The target is an Spx/MgsR family RNA polymerase-binding regulatory protein from a Planctomycetota bacterium.

Target sequence: MEMFGYRQCGTCRKAQQWLREHGHEIAMKPIRDTPPTVSQLRSMLEYLGGNRKRLINTSSKDYRESGLKDRLSDLSDDALMRELRSNGNLIKRPFLLCDGGGTTGFKEDEWRELLGPLPS

Starting binder: SIGKRFVRRHIRSLRFGLRKAKSQKDKLKAARRVMRRLRRRLLRYIKKYKDDKEAKKQAKAFLKEFIAEVKKFKDKKVRKEIIKFLREMLKELQ

Backbone model:
């Protein structure tokens, strides 16, 4: 299990605390210094069912200033992965990878489904 | 129900992988990749659950619902391959 994030991100800290409360003590990988690899980004896109916007930190200044919003429909998946890899601040966080799955952003119900018992 | 949302999430992932595949061979590869990941996740879930009988019951219900969704797939070879894999998993949980 790996989580990428940013220490000053309140949502990332909330997610890390939630993991600790549910028996998972993990270090947060600094998403700017050690971003997910292209392979990890591809796997995440598959886990997200092809939802490219969920890979992207769309509220960031970097997203607005990079022009990525206007180019997104013209980029191949591989070109997008390379752009995200080149600037980890563009990547949606927290970015959680586990065995057999992953998700981006902290939504407690999604994280319970991913890490906890199956819903009944 | 909550179980249906969980099934839909994995079905979306499977459909995306199949849509990206450029050949029938690549479709079968994508299907096997997603199915092996699903198997690992279900087995890990069962191992962590305190009540092994209840965990297996829930895993079986998920697999049966997943089979029902896969039966709606148009590609006969992909459909057959996936259903075979899922039925083998159901037997493993006996």

Every structure and binding effect described here is a computational prediction, not a measurement.

The first candidate carries I2M, and with this mutation the binder is predicted to track its parent, the starting design, closely. In helix 1, I2 only grazes the target's P119, whereas methionine lies against D109, R112, E113 and P119, and the binder's F62 picks up target L118. The added contact brings no evident benefit, so I2 stays.

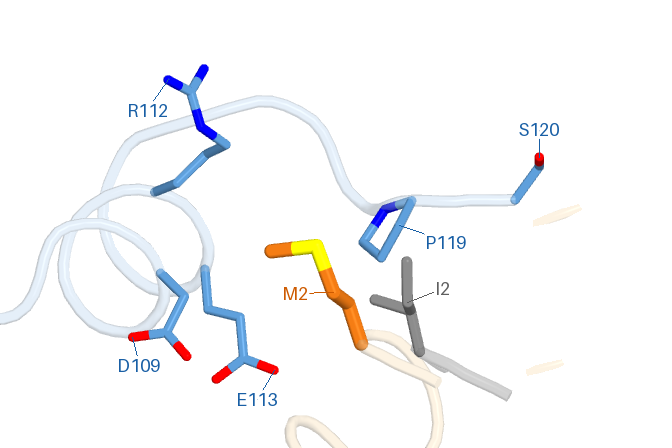
I2M beside target D109, R112, E113 and P119, with the old side chain in gray, the new one in orange and target residues in blue. In every panel, a dashed line is a polar contact in that particular model; some don't hold up in repeat predictions, and the text doesn't count them.

Next is R37Y in helix 2, a predicted regression from the parent. The arginine forms a salt bridge with the target's E46 and rests against Y47 and G100. With tyrosine the binder cannot be placed reliably, perhaps because a rigid ring fits this spot poorly.

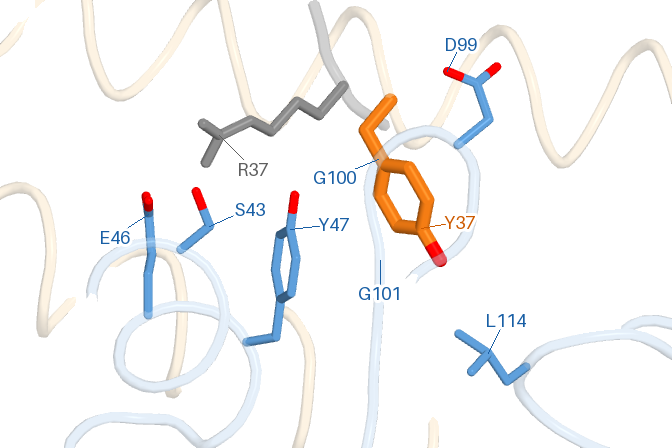
R37Y with target E46, Y47 and G100.

With R37N, predicted affinity increases. Asparagine gives up the target's E46 and Y47 and touches only G100, which the binder's R41 now reaches too. The salt bridge is evidently dispensable, and a short polar side chain may let the helix settle more comfortably. This candidate becomes the parent.

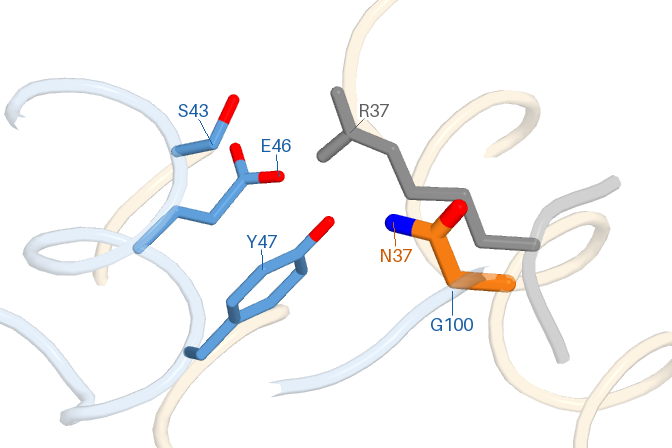
R37N with target E46, Y47 and G100.

Combining F16V in helix 1 with Q58Y in helix 3 gives an interface predicted to bind far worse, with no dependable pose. F16 covers the target's L45, E46, G49 and G50, while Q58 has no steady partner. Losing the ring is the likelier cause, since valine would cover much less, but the mutations are not tested separately.

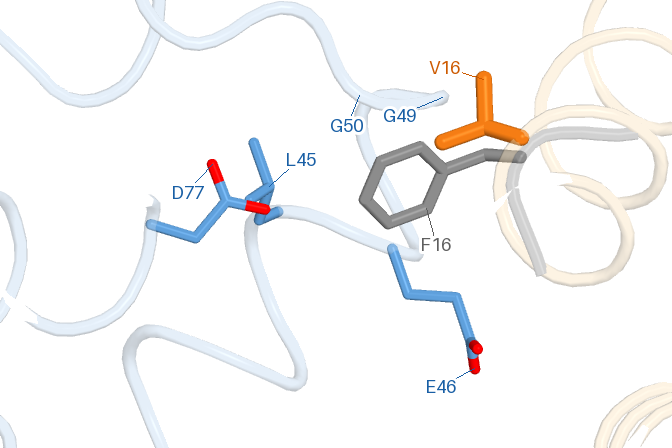
F16V, with the variant laid onto the earlier design's pose, near target L45, E46, G49 and G50.

With I2F and R5A together, the binder is expected to underperform the parent. R5 pairs with the target's D109 and leans on E113, while I2 has no steady contact in this parent. Both replacements merely brush E113, and the binder's Y49 leaves target P117. The missing salt bridge is a plausible cause, though the phenylalanine may contribute.

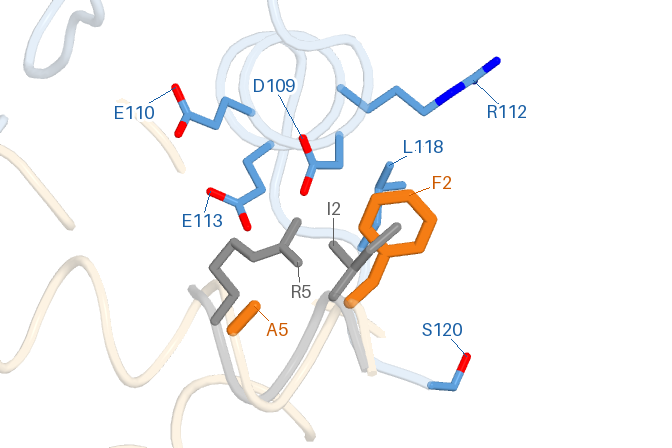
R5A and I2F with target D109, R112 and E113.

F16Y comes out as a predicted improvement on the parent. The ring keeps its place over the target's L45, E46, G49 and G50, and the new hydroxyl hydrogen-bonds to D77. The binder's R33 also gains packing against target E46. Tyrosine appears to add a polar anchor without sacrificing the flat surface that suits a glycine patch, and it is carried forward.

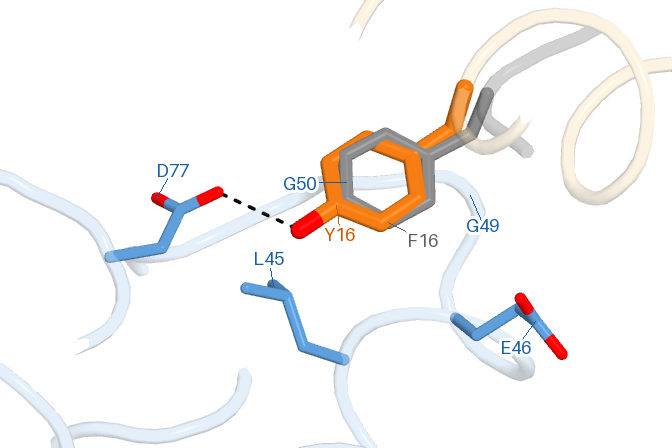
F16Y with target L45, E46, G49, G50 and D77.

Predicted affinity drops sharply with S13L. This helix 1 serine sits against the target's E46 and hydrogen-bonds to its backbone, whereas the leucine variant finds no convincing pose. Leucine cannot make that bond and is probably too large for so close an approach.

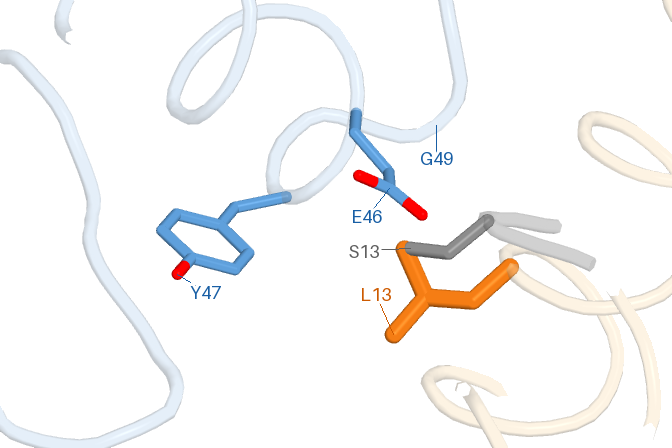
S13L with target E46, Y47 and G49.

For Y45R in helix 2, the modelled interface binds about the same. Tyrosine rests on the target's P117; arginine turns to E113 for packing, a salt bridge and a backbone hydrogen bond. The binder's R41 also gains a bond to the backbone of target D99. The trade seems to be even, and the parent is kept.

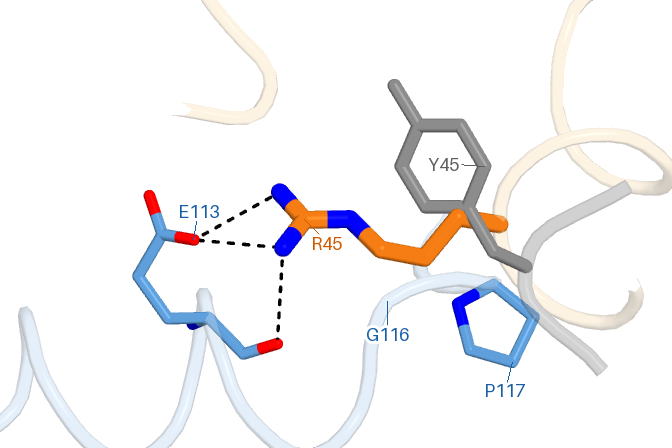
Y45R with target E113, G116 and P117.

Once R33G is included, the binder is predicted to fall far behind the parent, and its placement becomes uncertain. In helix 2, R33 lies along the target's E46 and forms a salt bridge with it. Glycine removes that pairing and may also loosen the helix.

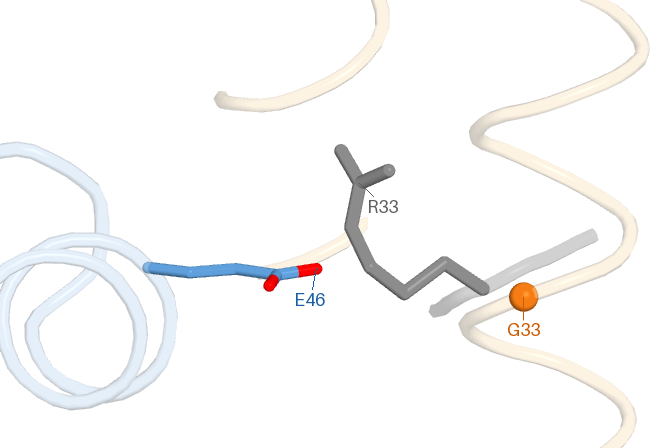
R33G with target E46.

N37E is a large predicted step back. Asparagine touches the target's G100, but glutamate yields no trustworthy pose. With target E46 and D99 nearby, repulsion between negative charges is a reasonable explanation.

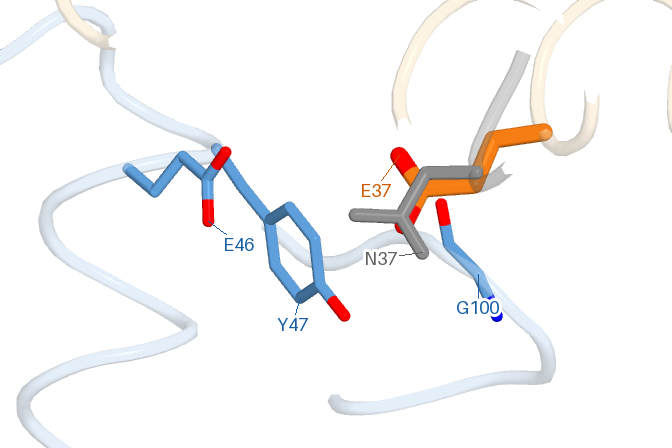
N37E with target E46, Y47 and G100.

Computed affinity decreases with R9E. Although it lies near the like charge of the target's R54, this helix 1 arginine forms salt bridges with E110 and E113. Glutamate keeps no steady contact, as one might expect of an acid facing acids.

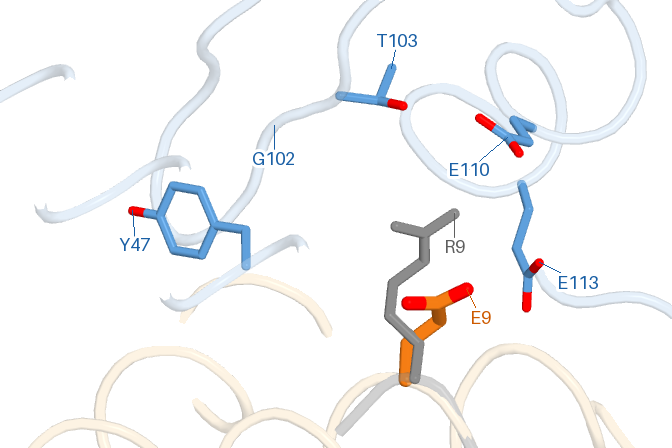
R9E with target E110 and E113.

The candidate with R9K and Y45F is modelled to bind worse. Lysine keeps the salt bridge to the target's E113 but loses E110, while phenylalanine sits on P117 as tyrosine does. This suggests that arginine's broader charged group matters at position 9, although the missing hydroxyl at 45 cannot be ruled out.

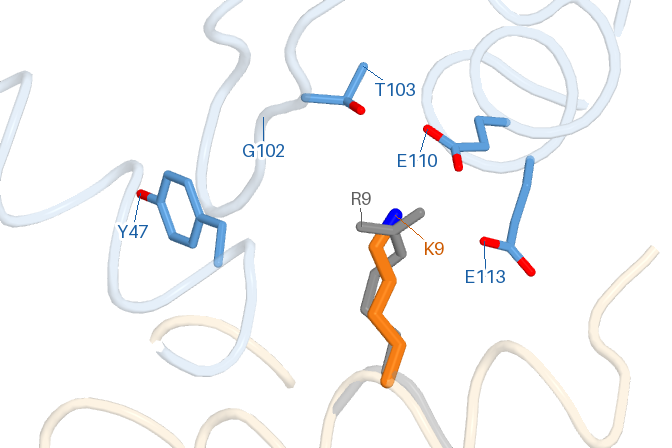
R9K with target E110 and E113.

With Y45K and F62I, the binder is predicted to outbind the parent by a wide margin. K45 leaves the target's P117, lies against L118 and hydrogen-bonds to the backbone of E113 and G116. In helix 3, F62 has no steady target contact, and I62 just reaches L118. The binder's R5, R9 and R41 gain packing against target D109, E113 and C98, respectively.

Lysine may be capping the end of a target helix, where exposed carbonyls welcome a positive charge. Arginine here brought no gain, however, and isoleucine could be adjusting the binder's own packing, so neither mutation can take sole credit. Both go into the new parent.

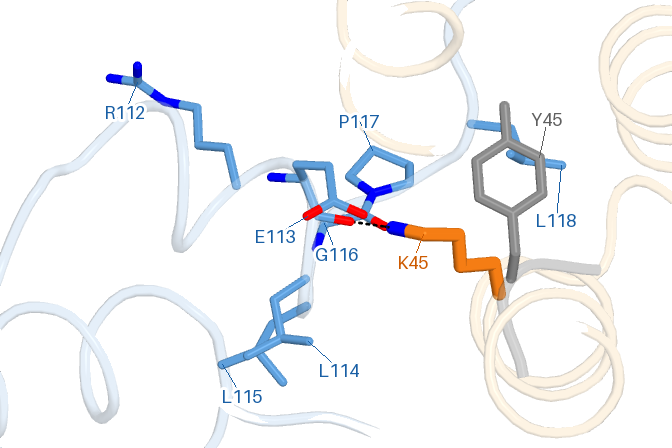
Y45K with target E113, G116, P117 and L118.

N37L brings a steep predicted decline from that parent. Where asparagine sits against the target's G100, leucine only skims E46, Y47 and G100, and the binder's R41 loses target C98. A nonpolar side chain of similar size apparently cannot stand in for the amide.

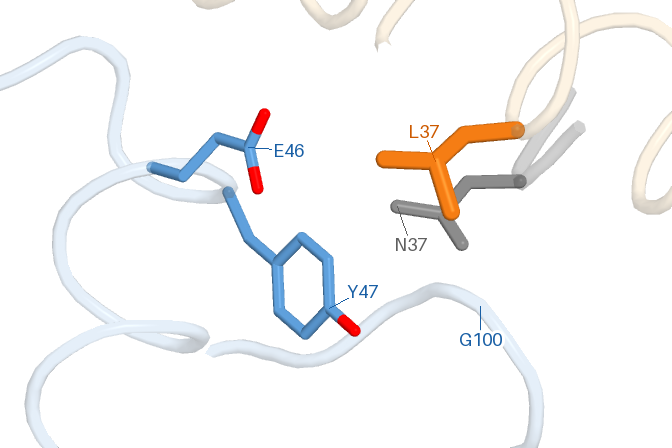
N37L with target E46, Y47 and G100.

Under N37V, predicted affinity falls steeply. Valine retains the target's G100, but the binder's R33, R41 and L42 lose their packing against target E46, C98 and L118, respectively. New contacts from binder R9 to target L114 and the G102 backbone, and from binder I62 to target L118, do not compensate. Branching close to the backbone may shift how helix 2 sits.

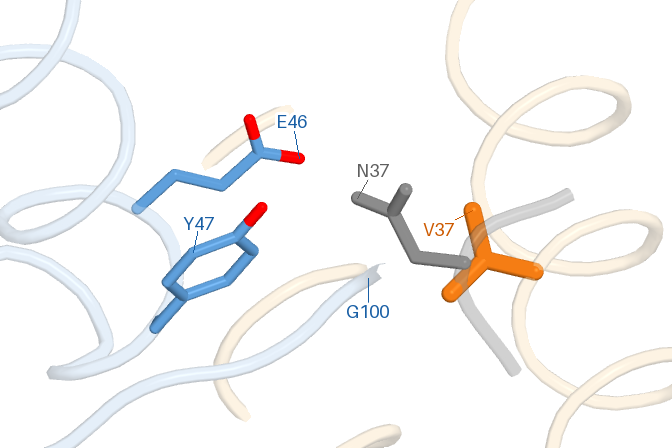
N37V with target E46, Y47 and G100.

With K20Q and N37I, the interface is predicted to bind worse. In helix 1, the salt bridge from K20 to the target's D77 gives way to a glancing contact. Isoleucine stays on target G100, with the same losses at binder R33, R41 and L42 as valine causes and the same bond from R9 to target G102. Either mutation could be costly, and the contacts do not explain why the decline is milder than with valine.

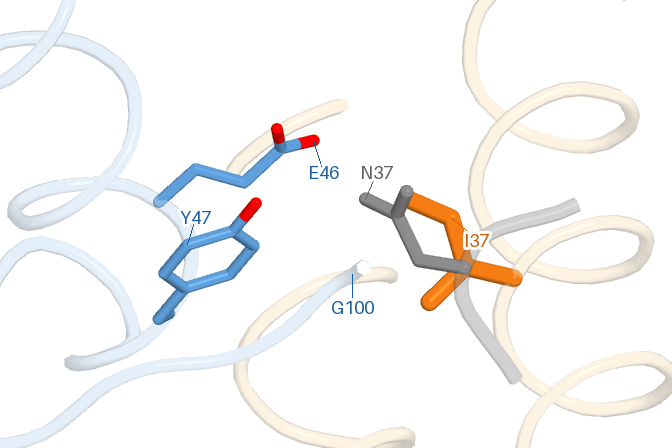
N37I with target E46, Y47 and G100.

Carrying R41Q, the binder is expected to stay about level with the parent. This helix 2 arginine touches the target's C98 and G100 and hydrogen-bonds to the backbone of D99 and L114. Glutamine keeps only G100 and the D99 bond, while the binder's F6 and R9 lose packing against target E113. The charge at 41 therefore seems inessential, though R41 is retained.

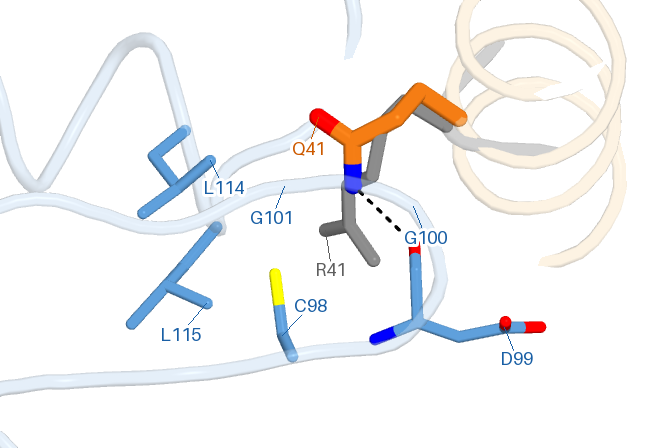
R41Q with target C98, D99, G100 and L114.

F6H in helix 1 is a predicted setback. Like phenylalanine, histidine lies against the target's E113, and it adds a hydrogen bond to that residue's backbone. The binder's K45 gains a bond to the backbone of target L114, while R9 loses its packing against E113. The larger nonpolar ring may be worth more here than these bonds.

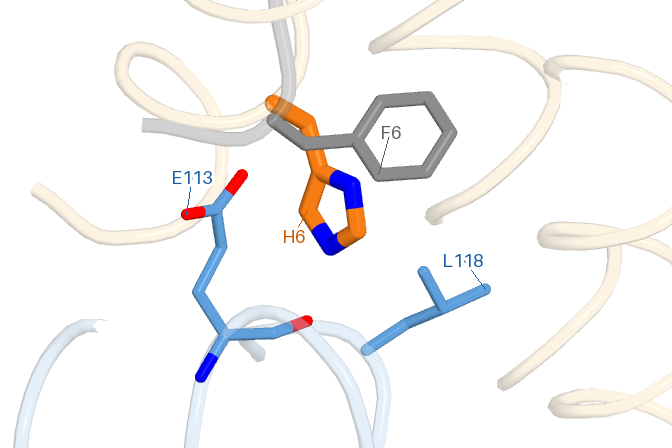
F6H with target E113 and L118.

The best design overall carries F16Y, R37N, Y45K and F62I. It has a confidently modelled interface and is predicted to bind far better than the starting binder.

Final binder: SIGKRFVRRHIRSLRYGLRKAKSQKDKLKAARRVMRNLRRRLLRKIKKYKDDKEAKKQAKAILKEFIAEVKKFKDKKVRKEIIKFLREMLKELQ

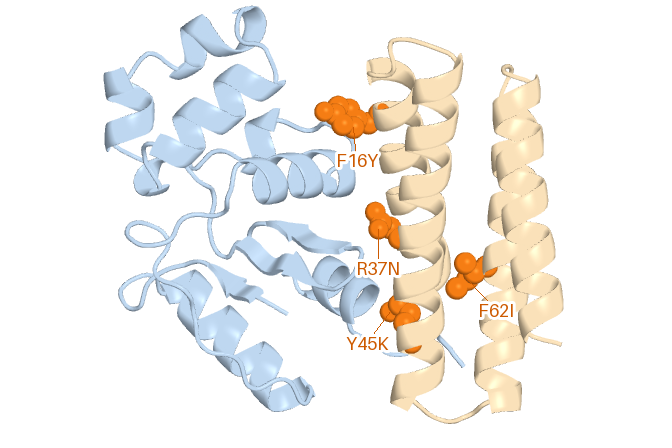
The whole final complex, with the target in pale blue, the binder in pale orange and the side chains that differ from the start as orange spheres.

For this target, the predictions favor a binder whose first two helices bring basic side chains to an acidic surface. The clearest cases are R9 facing the target's E110 and E113, and R33 facing E46. Binder R5 near target D109 and K20 at D77 look worth keeping, though each is changed only alongside another mutation, and the salt bridge from R40 to target D99 is untested.

Helix 1 also appears to need a nonpolar ring at 6 against the target's E113, a small hydrogen-bonding serine at 13 against the E46 backbone, and tyrosine at 16 to cover the G49 and G50 patch and reach D77. In helix 2, the predictions favor compact, neutral, polar asparagine at 37 beside target G100, and lysine at 45 against the backbone of E113 and G116, the latter in combination with I62. Positions 2 and 41 tolerate methionine and glutamine, respectively.

The changes to avoid are acids at 9 or 37, aromatic or aliphatic residues at 37, leucine-sized bulk at 13, glycine at 33 and probably loss of the ring at 16. Added contacts alone do not reliably improve predicted binding; how the neighboring residues settle seems to matter as much.